# An antibody Fv against a bacterial Fis family transcriptional regulator

Target sequence: MEGKKMKKNKHTGSNFHDFLKEEGMIEEVQAMATKKILIMELLEAMEEMQINKSQMAKEMHTSRSVVNNLLDDKNATLKLITLQKAANILGRKLVIKLT

Starting Fv, heavy (VH) and light (VL) chains: VH: QVQLQQSDAELVKPGASVKISCKASGYDFADDFMHWAKQKPEQGLEWIGYIYPGLDATKYNEKFKGKATLTADKSSSTAYMQLNSLTSEDSAVYFCKRFGFIHWGQGTTLTVSS VL: DIQMTQSPASLSVSVGETVTITCRASENIYNFLAWYQQKQGKSPQLLVYAASKLGDGVPSRFSGSGSGTQYSLKINSLQSEDFGSYYCQHYYNYPRTFGGGTRLEIK

Predicted complex (target, then binder):
Amino acid sequence: MEGKKMKKNKHTGSNFHDFLKEEGMIEEVQAMATKKILIMELLEAMEEMQINKSQMAKEMHTSRSVVNNLLDDKNATLKLITLQKAANILGRKLVIKLT
Amino acid sequence: QVQLQQSDAELVKPGASVKISCKASGYDFADDFMHWAKQKPEQGLEWIGYIYPGLDATKYNEKFKGKATLTADKSSSTAYMQLNSLTSEDSAVYFCKRFGFIHWGQGTTLTVSS
Amino acid sequence: DIQMTQSPASLSVSVGETVTITCRASENIYNFLAWYQQKQGKSPQLLVYAASKLGDGVPSRFSGSGSGTQYSLKINSLQSEDFGSYYCQHYYNYPRTFGGGTRLEIK
């Protein structure tokens, strides 16, 4: 079908199914990169306040597992309410912009 | 129970490089900040930077960018600091320090002499 | 960068005296301040964190105080083991910076 027509988009030899997989991977890679920036902001704030992960879980009224997942750069998913709870504990204002 | 063991004192010539190690035990090495500091005789301490080994993330004091490179080997729980283009101004005692205030390495004395 | 100005640079005092060491920050550090003691040839050891909280095992003759840009370490009834060097450090932001130190010597 489209084995070579994707060359103009650098997809020569790709089929439609492979193109969709590549687009899904791009979004996941972008999300992981964004999350890593957030993770480093959280970790630095925790270090400034001298709060470790166990103390963070206690202050957030949650489990260590939830905190570990929040700070995991290999998992692109993130609950916004969990991030907001963390920001509140750390005295940080969460502002999200699409530019 | 937490222990930070630094490598032995070094005597090196100007222009060389040196790699100082800090072996950690008693805690989850990948999950804590490791800081480095410089102390010259009769002078104050200077913060060099940190590494967070689990993310391989670093931050440097601008004064030490290009001078110091921080790395970590998670499999050996060892942090490293490489100092490049050594001069006599780099002669100092260097400390590693874990997250918090308590756990410091014993210090590594670096002497740069022609 | 936040600069920490520590004074005095040195003191010569006798056992039993009371000593005050000060640190001034170039801007507000919101009590994110630690005090360390360092014996010659040793690594720093925590005395006070959060401007006024004693580290575990630190004798009660040590106390920290202050806020904003002005902070102090007080040593009441000085003991022979208290001689050495003292440093303040802020941990409010990056880079971390230290005061220049105070050498406390026996008179």

The site on the regulator covered a helical stretch with hydrophobic Met40 and Leu43 and acidic Glu44, Glu47 and Glu48. It continued through the Gln50–Asn52 loop to Lys53, and also took in Arg64 and Asp73. Antibody residues are labelled heavy or light and numbered sequentially along each chain. All structures and effects on binding were computed, not measured. Each mutant was built on the best design so far and compared with it.

## Heavy position 52 and the salt bridges

Heavy p.Tyr52Glu replaced a CDR-H2 ring that packed against target Leu43. In summary, the prediction was a major setback. No reliable pose emerged, perhaps because a carboxylate is a poor partner for a hydrophobic side chain.

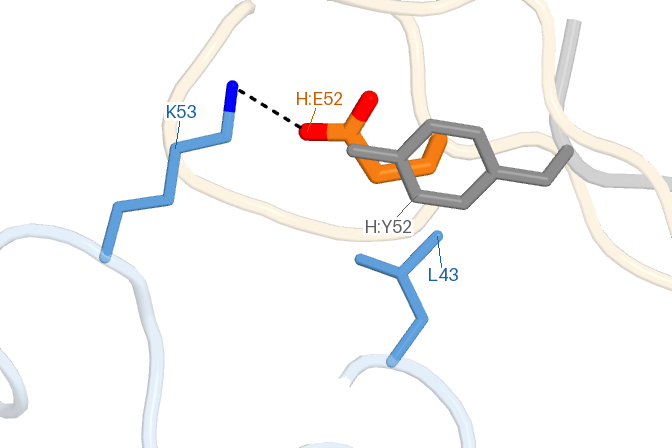
Heavy p.Tyr52Glu near target Leu43 and Lys53, with the old side chain gray, the new one orange and target residues blue. Here and below, any dashes link polar atoms that lie close in one sampled model; the text goes by what most predictions agree on, which may be fewer bonds.

Light p.Arg96Asn removed a CDR-L3 arginine that formed a salt bridge with target Glu47. It seemed to diminish predicted affinity sharply, and the complex could not be modelled with confidence. Short, neutral asparagine probably left the glutamate without a countercharge.

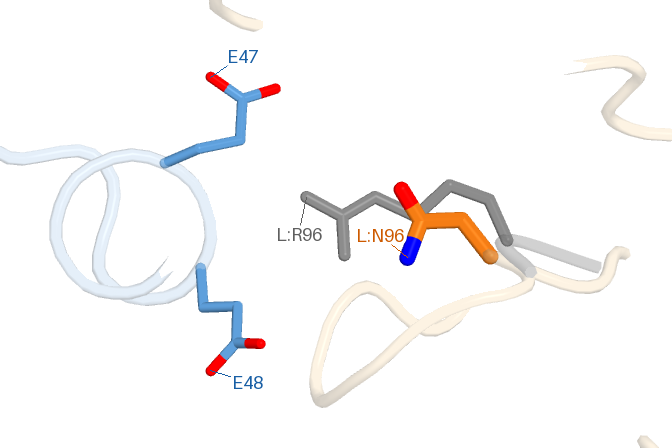
Light p.Arg96Asn with target Glu47 and Glu48.

Next came heavy p.Tyr52Leu, an aliphatic replacement for the ring on target Leu43. Predicted binding worsened greatly. There was no trustworthy pose to inspect, but the result suggested that hydrophobicity alone was insufficient here.

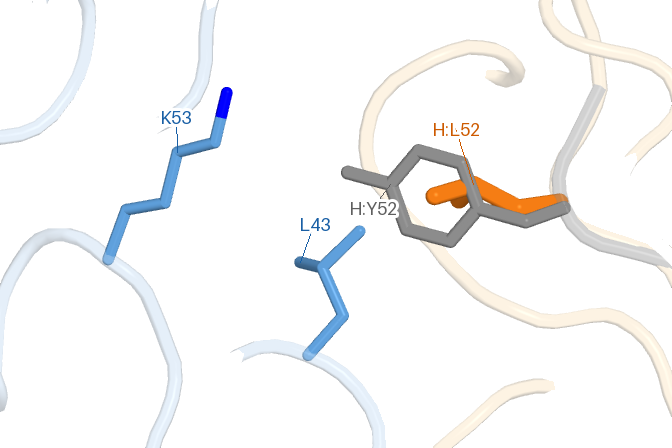
Heavy p.Tyr52Leu, laid onto the earlier design's pose, with target Leu43 and Lys53.

Heavy p.Asp31Gly removed the CDR-H1 side chain that paired with target Lys53. Given this substitution, computed binding dropped steeply, and the placement of the Fv became uncertain. Losing the salt bridge was a likely cause, although glycine may also have loosened the loop. The starting Fv remained the best design so far.

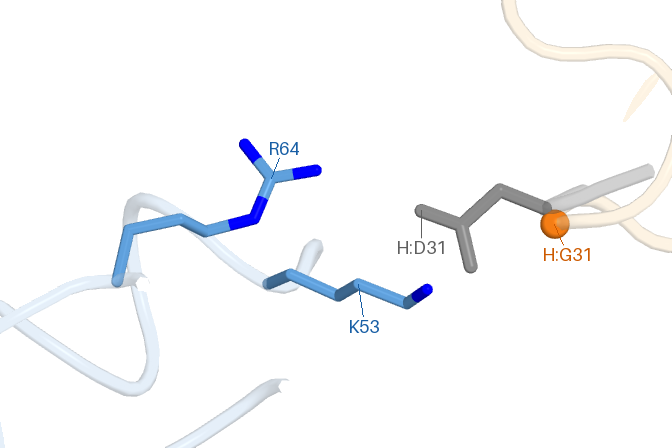
Heavy p.Asp31Gly with target Lys53 and Arg64.

## The CDR1 loops and the Leu43 contact

Light p.Phe32Leu changed a CDR-L1 ring that lay against target Glu48 and Met49. The predicted result was a setback, and the substitution was dropped. Leucine only grazed Glu48, apparently covering less surface than the ring and offering no polar bond in exchange.

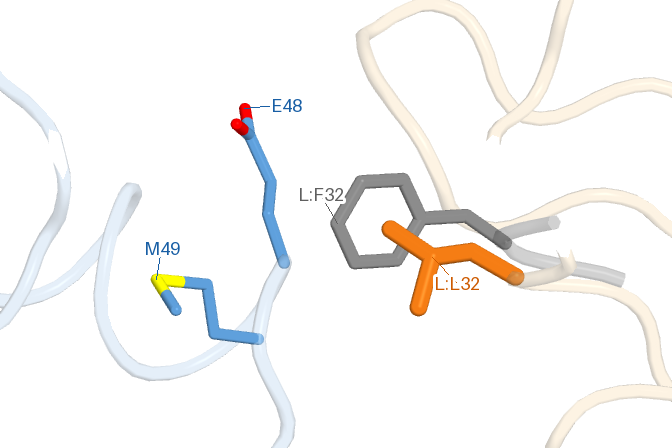
Light p.Phe32Leu with target Glu48 and Met49.

Heavy p.Tyr52Ser put a small polar residue in place of the ring against target Leu43. It seemed to diminish modelled affinity and was not kept. Serine still touched Leu43, but the surrounding contacts shifted. Heavy Asp28 gained a salt bridge to target Arg64, heavy Ala30 a backbone hydrogen bond to target Lys53, and heavy Asp31 a hydrogen bond to target Ser54. Meanwhile, heavy Asp31 lost its bridge to Lys53, and heavy Tyr50 lost its packing on target Met40 and its hydrogen bond to target Glu44. The ring may therefore have helped set how the heavy chain sat.

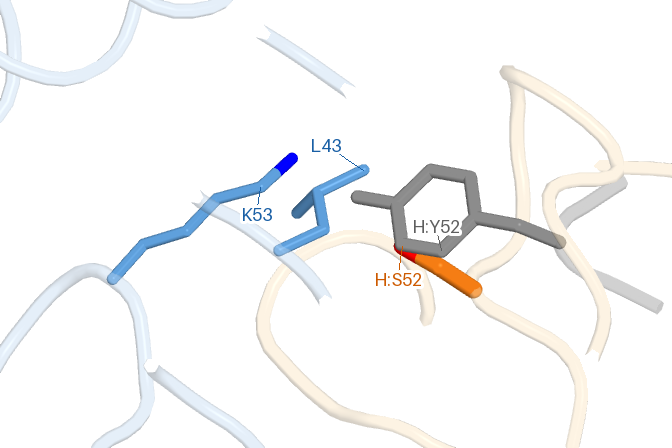
Heavy p.Tyr52Ser with target Leu43 and Lys53.

Heavy p.Ala30Thr altered a CDR-H1 residue with no steady target contact. Predicted binding improved, making this the best design so far. Threonine had no steady contact either, so the contacts did not explain the gain. An effect on loop shape was one possibility.

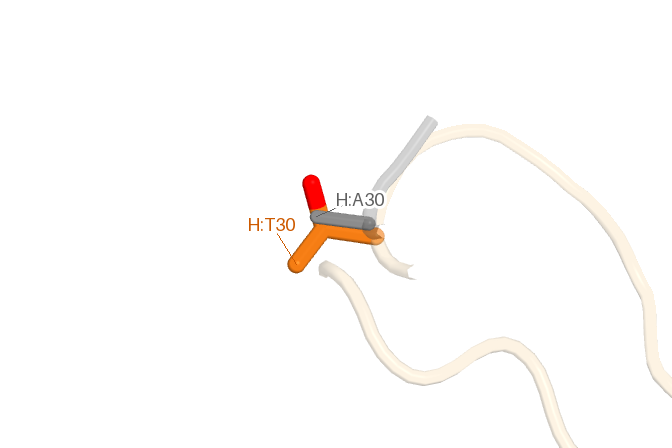
Heavy p.Ala30Thr, with no target residue close enough to be drawn.

Heavy p.Tyr52Arg exchanged the ring on target Leu43 for a long, positive side chain. Computed binding fell far below that of the heavy Thr30 design, and no dependable pose was found. Like glutamate, arginine presumably could not reproduce the ring's fit on this hydrophobic patch.

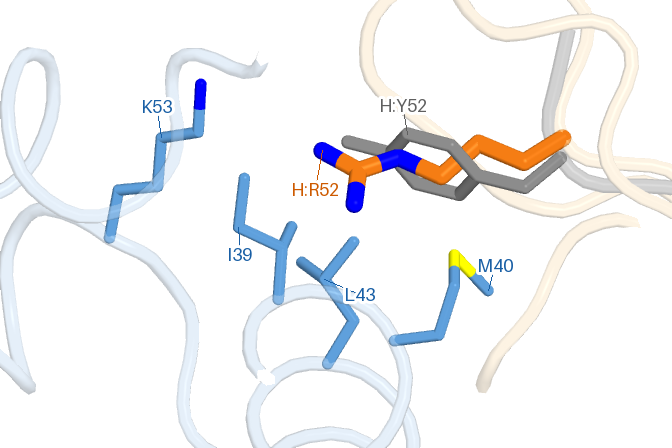
Heavy p.Tyr52Arg, laid onto the earlier design's pose, with target Ile39, Met40, Leu43 and Lys53.

Light p.Tyr30Gly removed a CDR-L1 ring that had no lasting contact with the target. The prediction amounted to a neutral change, and tyrosine was retained. Glycine made no steady contact either, consistent with a position outside the interface.

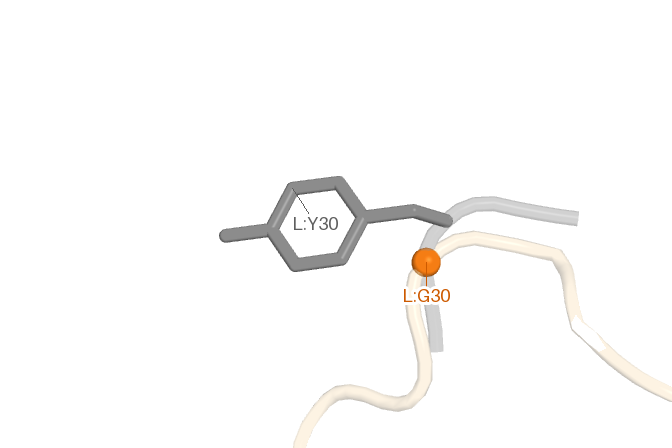
Light p.Tyr30Gly, with no target residue near enough to be drawn.

## Around target Glu47 and Gln50

Heavy p.Phe99Leu replaced a CDR-H3 ring that packed on target Glu47 and Gln50. It seemed to enhance predicted affinity and joined heavy Thr30 in the best design so far. Leucine packed steadily on Glu47 alone. It may have fitted more comfortably, but the contacts offered no clear reason for the gain.

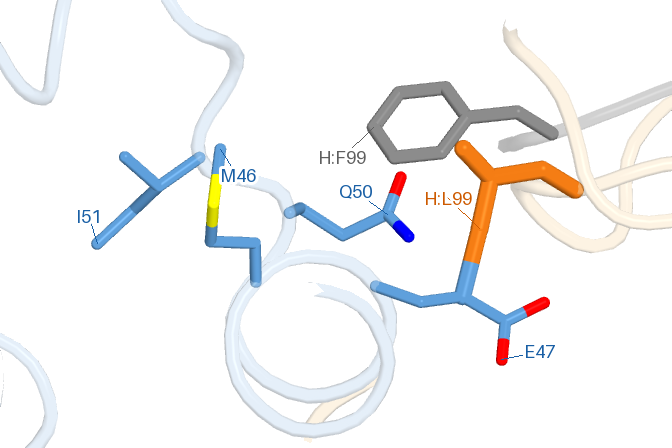
Heavy p.Phe99Leu with target Met46, Glu47, Gln50 and Ile51.

Heavy p.Tyr50Glu changed a CDR-H2 residue that packed on target Met40 and Glu44 and hydrogen-bonded to the latter. Modelled binding worsened greatly. The new carboxylate sat close to target Glu44 and Glu47, so repulsion probably compounded the loss of the ring.

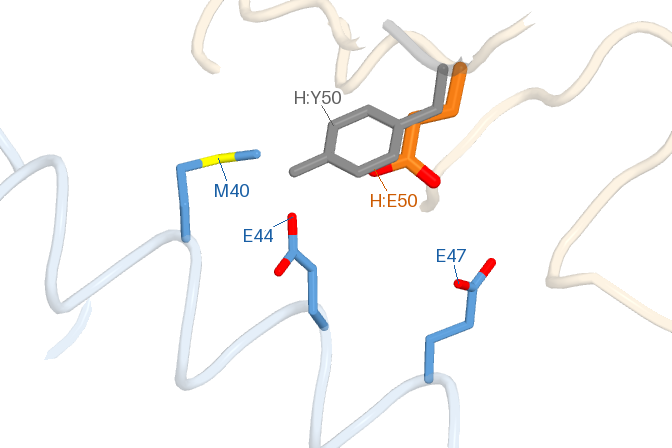
Heavy p.Tyr50Glu with target Met40, Glu44 and Glu47.

Light p.Tyr94Met replaced a CDR-L3 ring that, at this stage, rested against target Glu44. Predicted binding stayed about level, so tyrosine remained. Methionine only brushed target Glu47, suggesting that the interface depended little on this ring's packing.

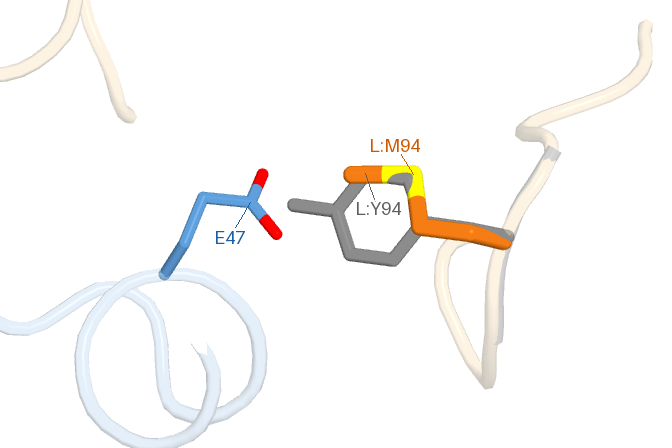
Light p.Tyr94Met with target Glu47, the old binder laid onto the new pose.

Heavy p.Leu99Tyr put a ring back where leucine packed on target Glu47. In sum, the computed change was neutral, and leucine stayed. Tyrosine made glancing contacts with target Glu47, Gln50 and Ile51. Since it roughly matched leucine, the earlier gain over phenylalanine was unlikely to be simply a matter of size.

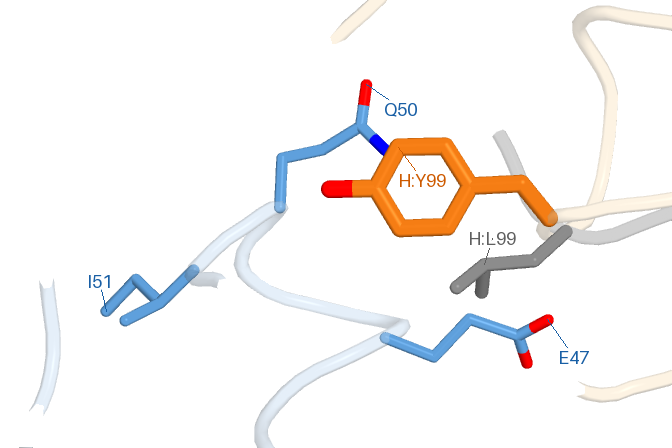
Heavy p.Leu99Tyr with target Glu47, Gln50 and Ile51.

Heavy p.Phe101Lys replaced the CDR-H3 ring lying against target Gln50. It seemed to cut predicted affinity severely. Lysine found no steady partner on the target. New packing of heavy Asp32 on target Asn52 and of heavy Leu55 on target Leu43 did not compensate. The glutamine probably needed a broad surface to rest on, which a flexible, charged chain could not supply.

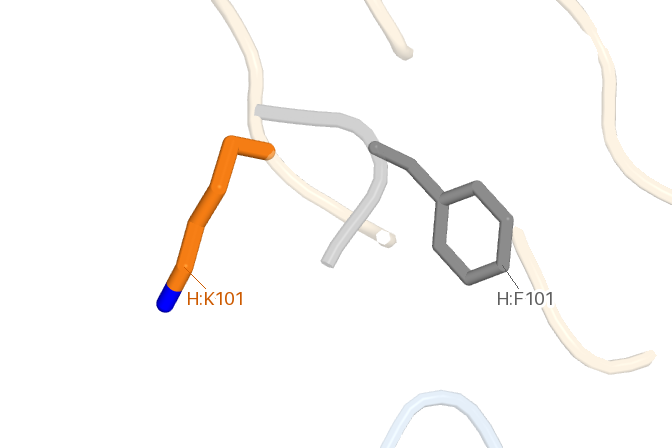
Heavy p.Phe101Lys, the old binder laid onto the new pose, with no target residue close enough to be drawn.

## Along the target helix

Heavy p.Phe33Lys changed a CDR-H1 ring that spanned target Met40, Leu43, Glu44 and Glu47. Predicted binding worsened greatly, and no credible pose remained. Although two glutamates were nearby, lysine likely sacrificed central packing and placed a charge against the helix's hydrophobic residues.

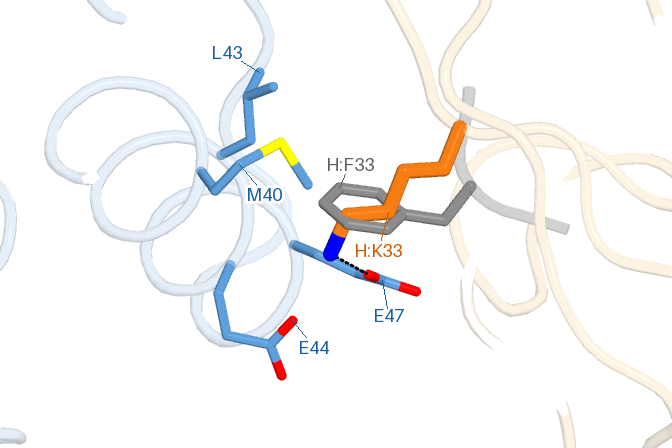
Heavy p.Phe33Lys with target Met40, Leu43, Glu44 and Glu47.

Heavy p.Tyr52Leu was then tried with heavy Thr30 and Leu99 in place, where the tyrosine touched both target Met40 and Leu43. Computed binding dropped steeply. Leucine scarcely reached Leu43, heavy Asp31 lost its salt bridge to target Lys53, and heavy Ala57 came off Met40. Heavy Thr30 gained a backbone hydrogen bond to Lys53, and heavy Asp31 packed on target Asn52. This partly echoed the shift seen with serine, again suggesting that the ring positioned the heavy chain. Why serine had cost less was unclear.

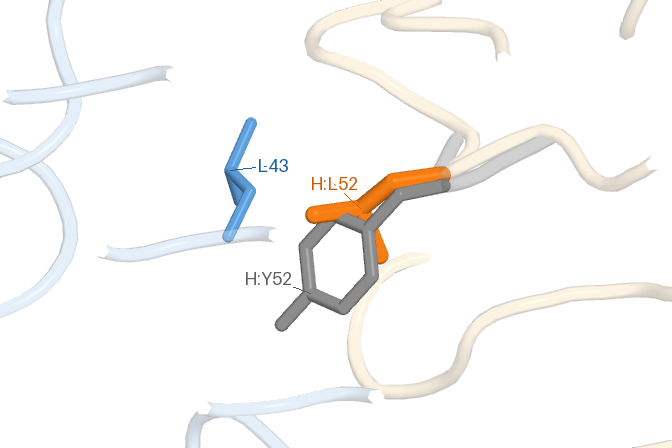
Heavy p.Tyr52Leu with target Leu43, the old binder laid onto the new pose.

Light p.Phe32Arg replaced the CDR-L1 ring, which by now packed only on target Glu48. The prediction was an improvement, and the substitution was kept. Arginine hydrogen-bonded to the backbone of Glu48, and light Tyr91 regained its packing on target Gln50. Unlike leucine, arginine had both reach and hydrogen-bond donors, which probably suited this end of the helix. Its charge may also have helped, though it formed no salt bridge.

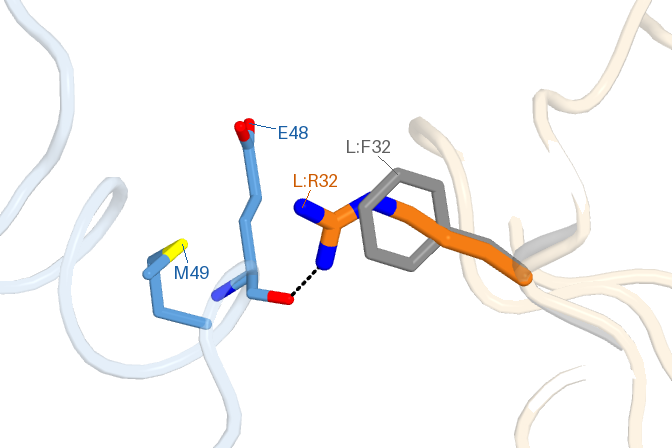
Light p.Phe32Arg with target Glu48 and Met49, the old binder laid onto the new pose.

## The whole interface

The best design overall carried heavy p.Ala30Thr, heavy p.Phe99Leu and light p.Phe32Arg. It was predicted to bind far better than the starting Fv, with a confidently modelled interface.

Final sequences: VH: QVQLQQSDAELVKPGASVKISCKASGYDFTDDFMHWAKQKPEQGLEWIGYIYPGLDATKYNEKFKGKATLTADKSSSTAYMQLNSLTSEDSAVYFCKRLGFIHWGQGTTLTVSS VL: DIQMTQSPASLSVSVGETVTITCRASENIYNRLAWYQQKQGKSPQLLVYAASKLGDGVPSRFSGSGSGTQYSLKINSLQSEDFGSYYCQHYYNYPRTFGGGTRLEIK

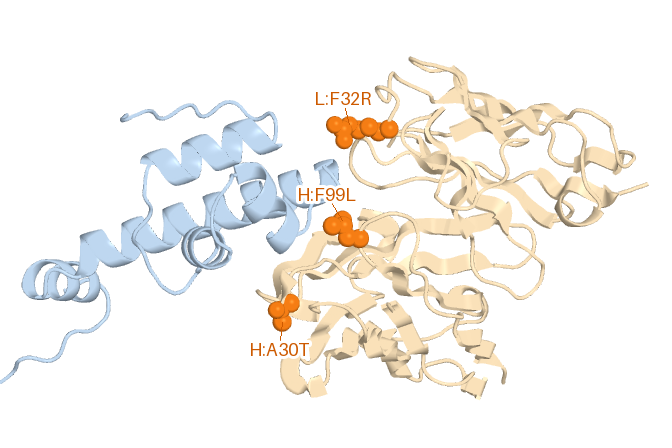
The final complex, with the target pale blue, the binder pale orange and side chains that differ from the start as orange spheres.

The predictions favored aromatic packing on the target helix and adjoining loop: heavy Phe33 and Tyr52 against target Leu43, heavy Tyr50 beside target Glu47, and heavy Phe101 against target Gln50. At heavy 99, leucine or tyrosine served about equally well.

They also favored complementary polar groups around that core. Target Glu47 paired with light Arg96, target Lys53 and Arg64 with heavy Asp31, and the backbone of target Glu48 with light Arg32. Heavy Asp28, His35 and Lys59 bonded to target Arg64, Glu47 and Glu44 respectively, but were never varied. Heavy 30 preferred threonine to alanine for reasons unknown, while light 30 and 94 tolerated the replacements tried.

The changes to avoid, by these predictions, were an acid at heavy 50, lysine at heavy 33 or 101, leucine at light 32, any tested replacement of heavy Tyr52, and loss of the charged side chains at heavy 31 and light 96.